Nanobody mutations against head tail joining protein

Target, head tail joining protein: MEKSQFDRYTDGVVKICELKEKKSEFGARISATTKNDLDVIYKLNYQKMSKRVEDIEFAKSESFELTQKIKVRKVKGIKTNNVVLIDGKMHSIKHIDDDGNKNLYLYLQGERELG

Starting nanobody, numbered sequentially along the chain: EVQLVESGGGLVQPGGSLRLSCAASGFTFSWYDMSWVRQAPGKGLEWVSYISWFGNTKNYADSVKGRFTISRDNSKNTLYLQMNSLRAEDTASYYCARLGGPYDPETVWGQGTLVTVSS

Predicted structure:
Amino acid sequence: MEKSQFDRYTDGVVKICELKEKKSEFGARISATTKNDLDVIYKLNYQKMSKRVEDIEFAKSESFELTQKIKVRKVKGIKTNNVVLIDGKMHSIKHIDDDGNKNLYLYLQGERELG
Amino acid sequence: EVQLVESGGGLVQPGGSLRLSCAASGFTFSWYDMSWVRQAPGKGLEWVSYISWFGNTKNYADSVKGRFTISRDNSKNTLYLQMNSLRAEDTASYYCARLGGPYDPETVWGQGTLVTVSS
């Protein structure tokens, strides 16, 4: 009996997005309010990671609430100003940890609906 | 009731500094991007700065880059604008603005706080 090694990324698909250029009534760029405001740059299988003591201490020292920690396959060009979609909910990226091998760990904060 | 209340304005000499605060209440502050917008006497609205819901993205008007710093503290429901190297042309009423969000597309405005830069 064999199990897929990719079971490690079996928690679903995450979309890594950039905000489309959209201007407010006074010319400022604005946050996404619907998925139509986002350009998807990656669709990645992800694994939800358990929060370890180190992660909780990191969140406390940085004064943020770590809502999720996820692992994805290493790709180029993910930045902390990208938007992460999981199950139609938008997340902010606080920190990106490259394990020096084939994984990226995304430390997420915030969770809000898209319309 | 959704409220935004600015404070910290006043009279300052050119080259001086001020820190504006905007206290938010009646909504989930961390769900919304925020901006500072100003209006000089007799002029229209001028966008000053933008900050995303967790501060990952900050943008500034060219006229204030390098002098002004936007920040927020979501644990205190407060938006800030640090204004350094103030100039006479910075004289304006400064408004905190909650930009449209997932449930409320309308911008919400504070009452404004007056900054006067004069020798």

All structures here are computed, so every effect on binding is a prediction, not a measurement.

1. The first candidate carries the nanobody mutations p.Trp31Tyr and p.Asn56Leu. In CDR1, Trp31 rests against target Arg112 and hydrogen-bonds to it through its own backbone. In CDR2, Asn56 hydrogen-bonds to target Ser92 and the backbone of target Thr80 and Ile93. The pair is predicted to weaken binding. No reliable pose emerges, but leucine's side chain cannot form hydrogen bonds, which may explain the loss.

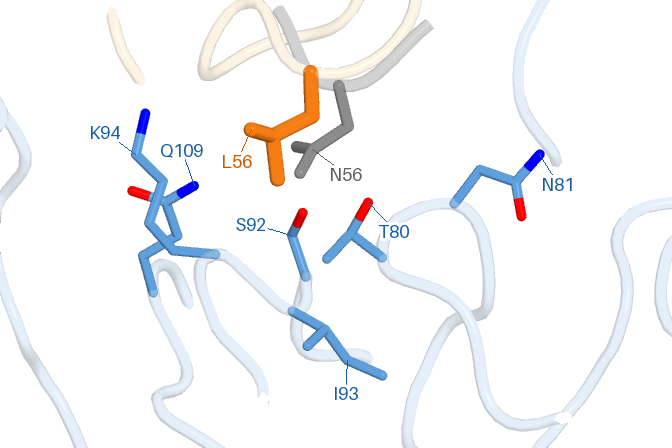
Mutation p.Asn56Leu, old side chain gray and new orange, with target residues including Thr80, Ser92 and Ile93 in blue. Dashes in these pictures mark polar contacts in a single prediction; only those that persist from model to model count as bonds in the text.

2. This candidate combines p.Trp31Phe, at the same contact with target Arg112, and p.Gly101Ser, where CDR3 grazes target Thr33. A predicted loss follows, and the starting sequence remains the working design. The modelled complex is too uncertain to show whether the smaller ring or the added serine side chain is responsible.

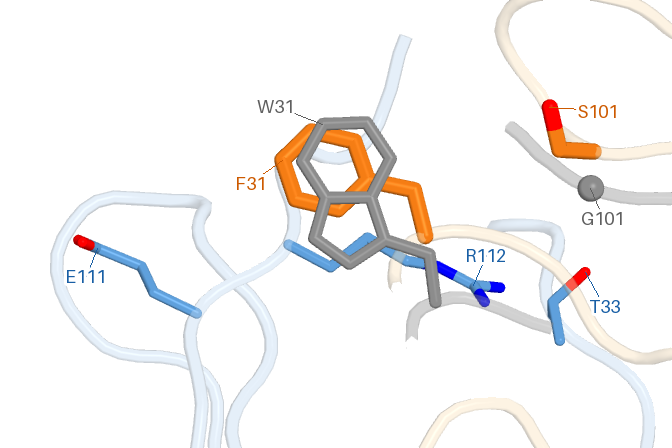
Mutations p.Trp31Phe and p.Gly101Ser with target Thr33, Glu111 and Arg112.

3. Mutation p.Asn59Phe replaces a CDR2 asparagine that only brushes Arg29 in a target helix. It is predicted to strengthen binding and enters the working design. Phe59 lies against that arginine, probably because a broad ring suits its long side chain. Elsewhere, binder Asp33 gains a salt bridge to target Arg112, binder Trp47 meets target Arg29, and binder Thr57 hydrogen-bonds to the backbone of target Asn81.

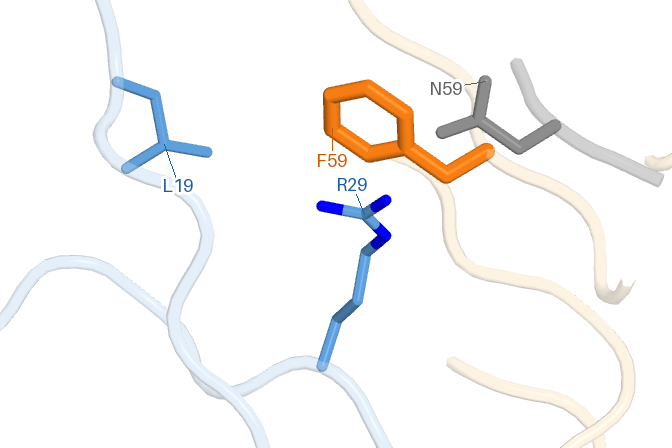
Mutation p.Asn59Phe with target Leu19 and Arg29.

4. Mutation p.Trp53His changes a CDR2 tryptophan that spans two target segments, Met90 to Ser92 and Gly110 to Arg112. The predicted loss is large. The candidate cannot be placed with confidence; histidine is probably too small and polar to cover the surface beneath the indole ring.

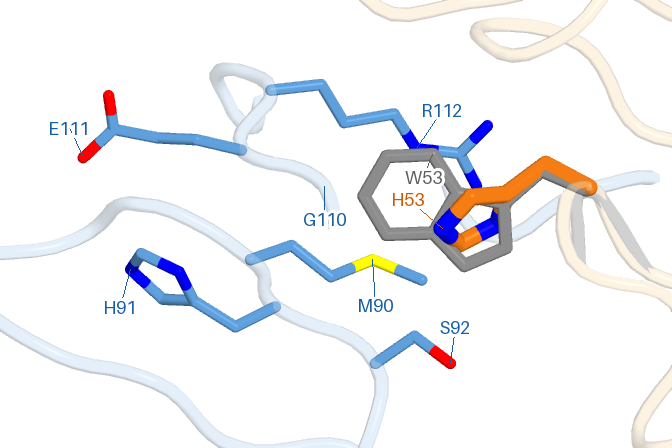
Mutation p.Trp53His, overlaid on the earlier pose, with target Met90 to Ser92 and Gly110 to Arg112.

5. Next come p.Tyr50Met and p.Leu99Ser. Binder Tyr50 leans on target Arg29, while binder Leu99 lightly touches target Arg29 and Ser31. Binding is predicted to weaken. There is no dependable pose to inspect, although losing both a ring and a branched hydrocarbon may loosen packing beside the target helix.

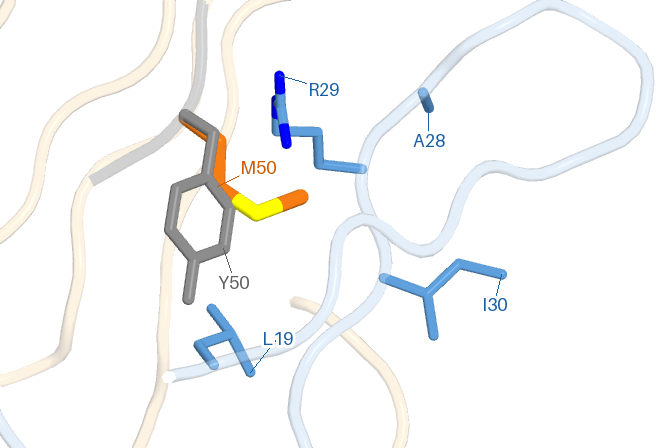
Mutation p.Tyr50Met, overlaid on the earlier pose, with target Leu19, Ala28, Arg29 and Ile30.

6. This candidate pairs p.Tyr32Ser with p.Asn56Ser. Binder Tyr32 skims target Arg112, and binder Asn56 hydrogen-bonds to target Thr80, Ser92 and Ile93. The result is a large predicted loss, with the contacts unresolved. Serine is polar but shorter than asparagine, so it may fail to bridge the backbone groups that the amide reaches. Removing the tyrosine could also contribute.

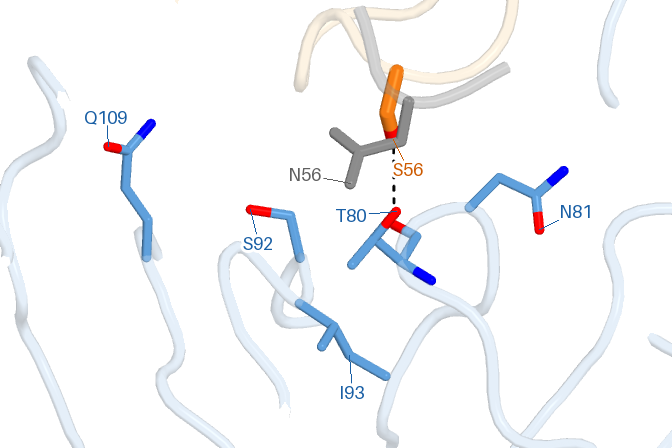
Mutation p.Asn56Ser with target Thr80, Asn81, Ser92 and Ile93.

7. Mutation p.Trp31Tyr returns alongside p.Thr57Leu. The backbone of binder Trp31 hydrogen-bonds to target Arg112, and binder Thr57 bonds to the backbone of target Asn81. Together they bring a large predicted gain, and both join the working design. Tyr31 keeps the backbone bond, while Leu57 trades its predecessor's hydrogen bond for packing against target Leu19 and Asn81. Binder Phe59 now reaches target Leu19 and Lys20, and binder Asp33 gains a hydrogen bond to target Thr33 while losing one to target Ser31. Covering the hydrophobic Leu19 plausibly helps, though neither mutation is tested alone. The result also points to Leu56 as the likelier liability in candidate 1.

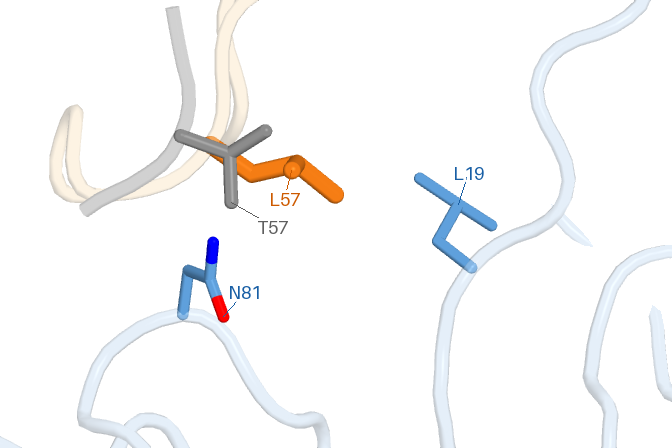
Mutation p.Thr57Leu with target Leu19 and Asn81.

8. Here p.Leu57Asn replaces the leucine lying on target Leu19 and Asn81, and p.Pro102Gly removes a CDR3 proline resting on the target's tail, Glu113 to Gly115. The pair is predicted to strengthen binding and is carried forward. Asn57 still touches Leu19 and restores the hydrogen bond to Asn81's backbone, while Gly102 only just reaches Gly115. Combining packing with a polar bond may help, as may a more flexible CDR3.

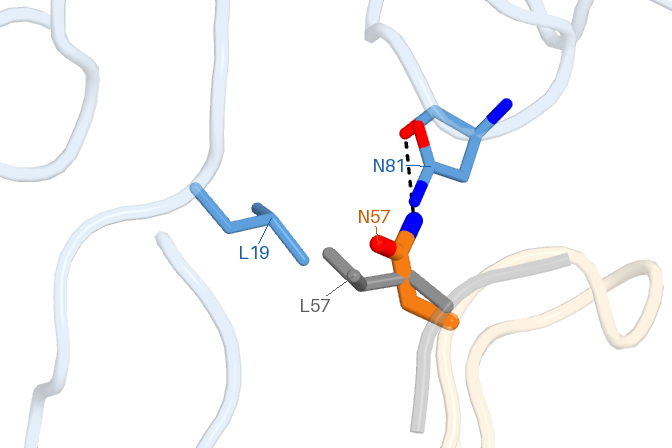
Mutation p.Leu57Asn with target Leu19 and Asn81.

9. Mutations p.Phe54His and p.Asn57Thr both fall in CDR2. Phe54 covers target Ser92, Gln109 and Gly110, and Asn57 engages target Leu19 and Asn81. Binding is predicted to weaken sharply, and no trustworthy pose results. Earlier working designs accommodate Thr57, so suspicion falls more on the smaller, more polar ring at 54.

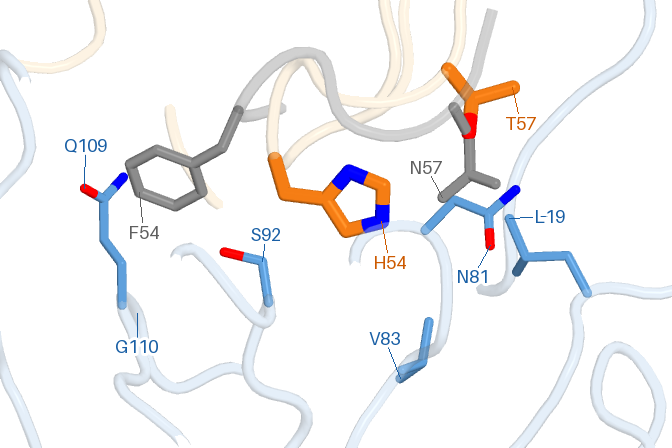
Mutations p.Phe54His and p.Asn57Thr with target Leu19, Asn81, Ser92, Gln109 and Gly110.

10. This candidate carries p.Thr28Ile and p.Gly101Lys. Binder Thr28 has no lasting target contact, and binder Gly101 grazes target Thr33 and Gly115. A predicted gain puts both in the working design. Ile28 likewise finds no steady partner, whereas Lys101 lies against target Arg112. Since lysine and arginine are both positive, any benefit there presumably comes from packing of their long chains. An indirect effect of Ile28 remains possible.

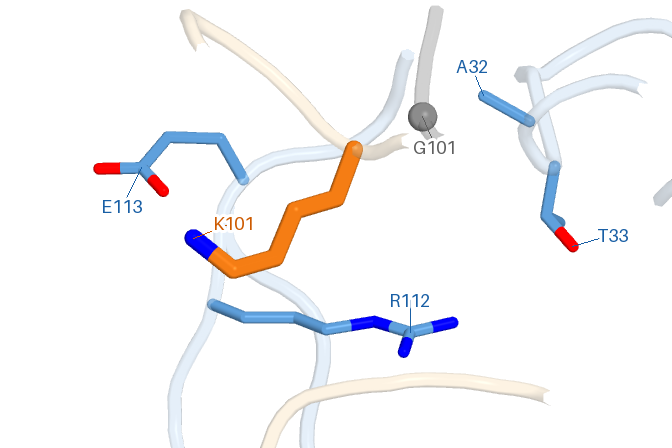
Mutation p.Gly101Lys with target Ala32, Thr33, Arg112 and Glu113.

11. Mutation p.Asn56Ser now accompanies p.Gly102Tyr. Binder Asn56 bridges the backbone of target Thr80 and Ile93, and binder Gly102 by now shares a backbone-to-backbone hydrogen bond with target Leu114. The predicted loss is large, leaving no credible pose. Serine may again fall short, and tyrosine may disfavor a loop shape that glycine allows.

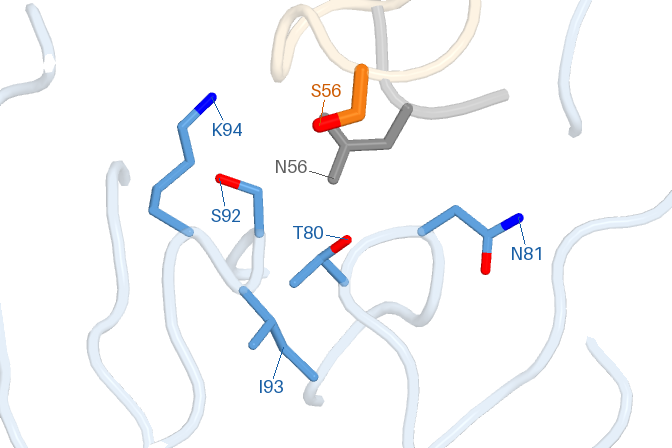
Mutation p.Asn56Ser with target Thr80, Asn81, Ser92, Ile93 and Lys94.

12. Mutations p.Tyr103Asp and p.Thr107Ser alter CDR3, where Tyr103 sits against target Glu113 and Thr107 hydrogen-bonds to the backbone of target Ile30. Predicted binding is essentially unchanged, and neither is kept. Ser107 preserves the bond, as its hydroxyl would suggest, while Asp103 makes no stable contact and binder Trp109 picks up target Phe26. The tyrosine contact seems dispensable, or its loss is offset.

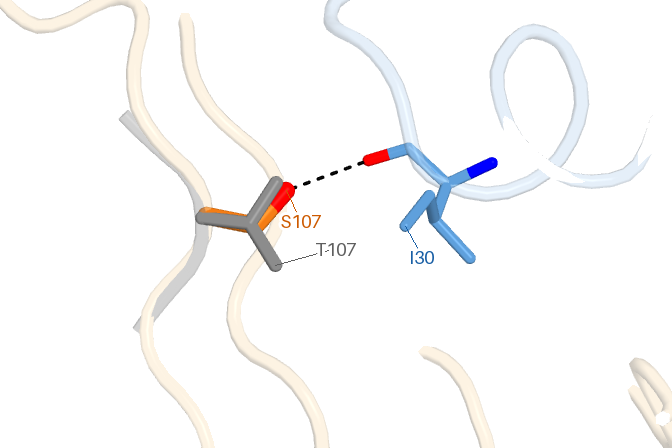
Mutation p.Thr107Ser with target Ile30.

13. Mutation p.Trp53Met replaces the ring lying across target Met90 to Ser92 and Gly110 to Arg112. It is predicted to weaken binding greatly, and the complex has no well-defined pose. Taken with the histidine result, this suggests that neither hydrophobicity nor a small ring substitutes for tryptophan's broad, rigid face.

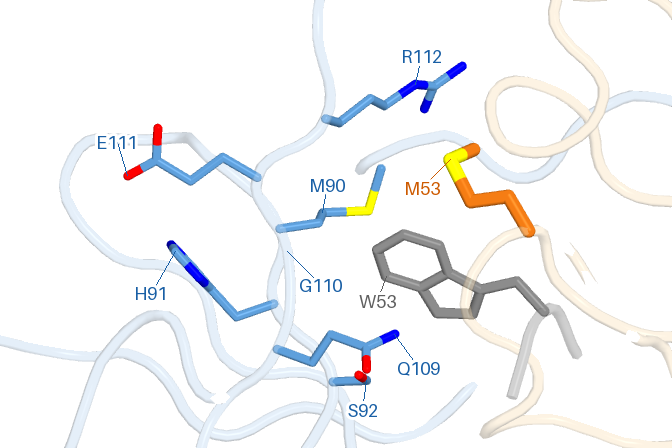
Mutation p.Trp53Met with target Met90 to Ser92 and Gln109 to Arg112.

14. This candidate combines p.Tyr32Glu and p.Tyr50Ile. Binder Tyr32 brushes target Arg112, and binder Tyr50 now rests on target Leu19. A large predicted loss follows. With the pose uncertain, nothing shows the glutamate pairing with the arginine. Either tyrosine may help shape the binding loops, but their modest contacts do not explain the size of the effect.

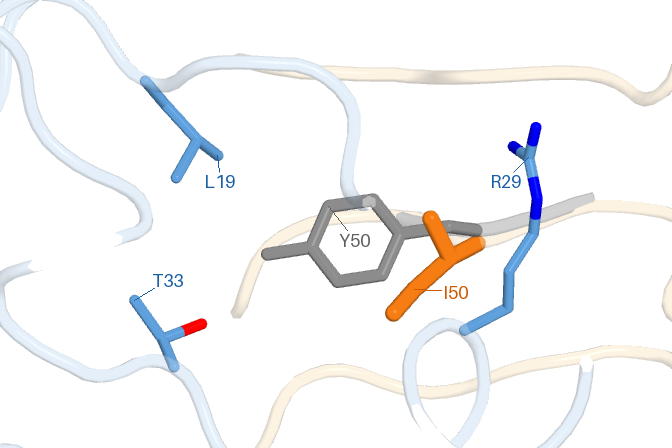
Mutation p.Tyr50Ile, overlaid on the earlier pose, with target Leu19, Arg29 and Thr33.

15. Next are p.Asp33Thr and p.Phe54Ile. Binder Asp33 forms a salt bridge with target Arg112 and a hydrogen bond with target Thr33; binder Phe54 covers target Ser92, Gln109 and Gly110. Binding is predicted to weaken severely. The new contacts cannot be read reliably, but threonine lacks the negative charge and isoleucine the flat face, and either could matter.

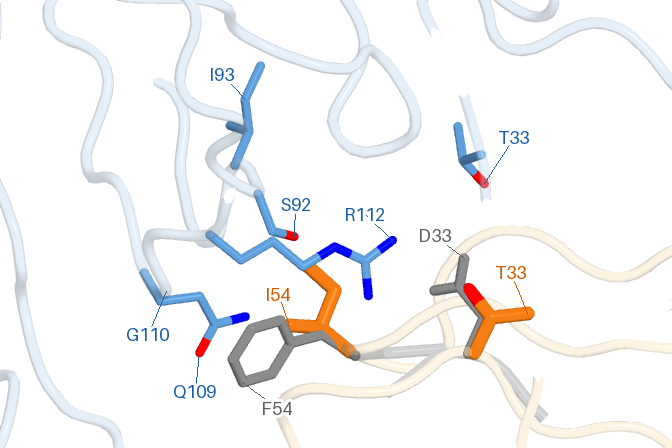
Mutations p.Phe54Ile and p.Asp33Thr, overlaid on the earlier pose, with target Thr33, Ser92, Gln109 and Arg112.

16. Mutation p.Trp53Ser, at the ring spanning the target's Met90 and Gly110 segments, comes with p.Gly100Ile, where CDR3 skims target Ala32 and Thr33. The outcome is a large predicted loss. Ser53 holds no steady contact, and Ile100 only grazes target Ile30 and Ser31. Hydrogen bonds from binder Tyr31 to target Arg112 and from binder Asn56 to target Ile93 also disappear. The tryptophan may therefore help seat its neighbors, though the added bulk at 100 could share the blame.

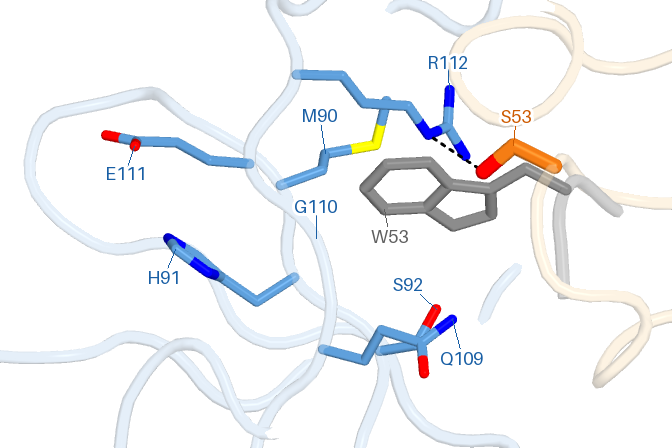
Mutation p.Trp53Ser with target Met90 to Ser92 and Gln109 to Arg112.

17. This candidate pairs p.Tyr50Ser with p.Phe59Tyr. Both original rings touch target Leu19, and Phe59 extends over target Lys20 and Glu21. The pair is predicted to weaken binding greatly. The pose shifts: Ser50 hydrogen-bonds to the backbone of target Arg29, and Tyr59 settles on target Glu21, Arg29 and Ile30. Binder Asp33 loses its salt bridge and hydrogen bond, and binder Asn57 leaves Leu19. The new helix contacts apparently do not repay these losses.

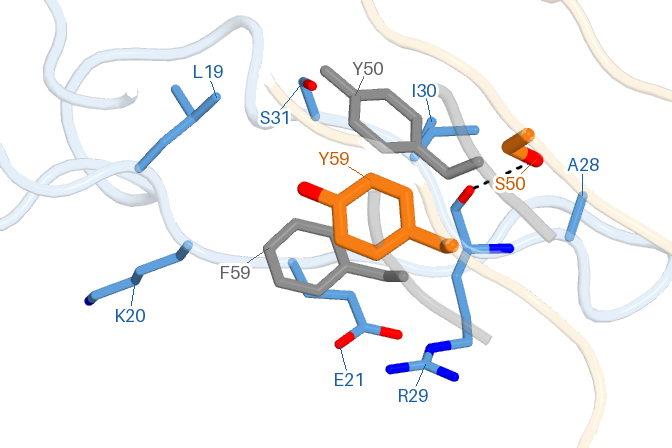
Mutations p.Phe59Tyr and p.Tyr50Ser with target Leu19 to Glu21 and Ala28 to Ser31.

The best design is candidate 10, with a confidently modelled interface and a large predicted gain over the start. It carries p.Thr28Ile, p.Trp31Tyr, p.Thr57Asn, p.Asn59Phe, p.Gly101Lys and p.Pro102Gly.

Its sequence: EVQLVESGGGLVQPGGSLRLSCAASGFIFSYYDMSWVRQAPGKGLEWVSYISWFGNNKFYADSVKGRFTISRDNSKNTLYLQMNSLRAEDTASYYCARLGKGYDPETVWGQGTLVTVSS

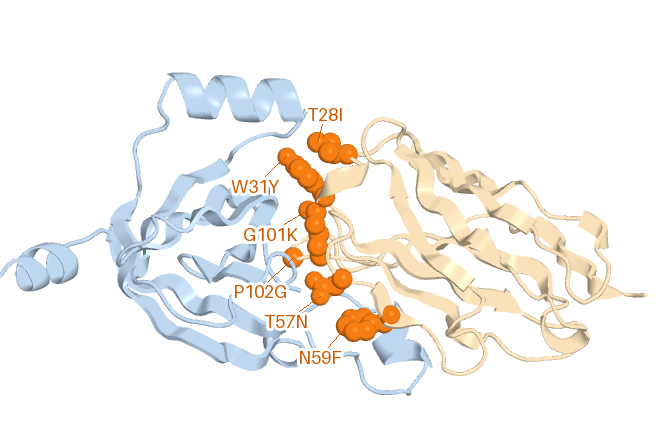
The final complex, target pale blue and binder pale orange, with side chains that differ from the start as orange spheres.

The predictions favor a binder centered on CDR2. Trp53 has the clearest support, as a broad aromatic face across target Met90 to Ser92 and Gly110 to Arg112. Beside it, they favor Phe54's flat ring and Asn56's amide, which links the backbone of target Thr80 and Ile93. Around target Leu19, they favor the rings of binder Tyr50 and Phe59, together with Asn57, which both packs there and hydrogen-bonds to the backbone of target Asn81.

Target Arg112 is a second focus, met by the binder's acidic Asp33, the backbone of Tyr31 and the long chain of Lys101. Binder Gly102 pairs with the backbone of target Leu114, and the hydrophobic framework residues Val37, Leu45 and Trp47 cover target Phe26. Binder position 103 appears tolerant, and either threonine or serine at 107 bonds to target Ile30.

The predictions disfavor shrinking Trp53, replacing Asn56 with leucine or serine, removing the tyrosines at 32 and 50, exchanging Phe54 for histidine or isoleucine, and neutralizing Asp33. Apart from Trp53, these cautions rest on paired mutations, so each position's share remains an inference.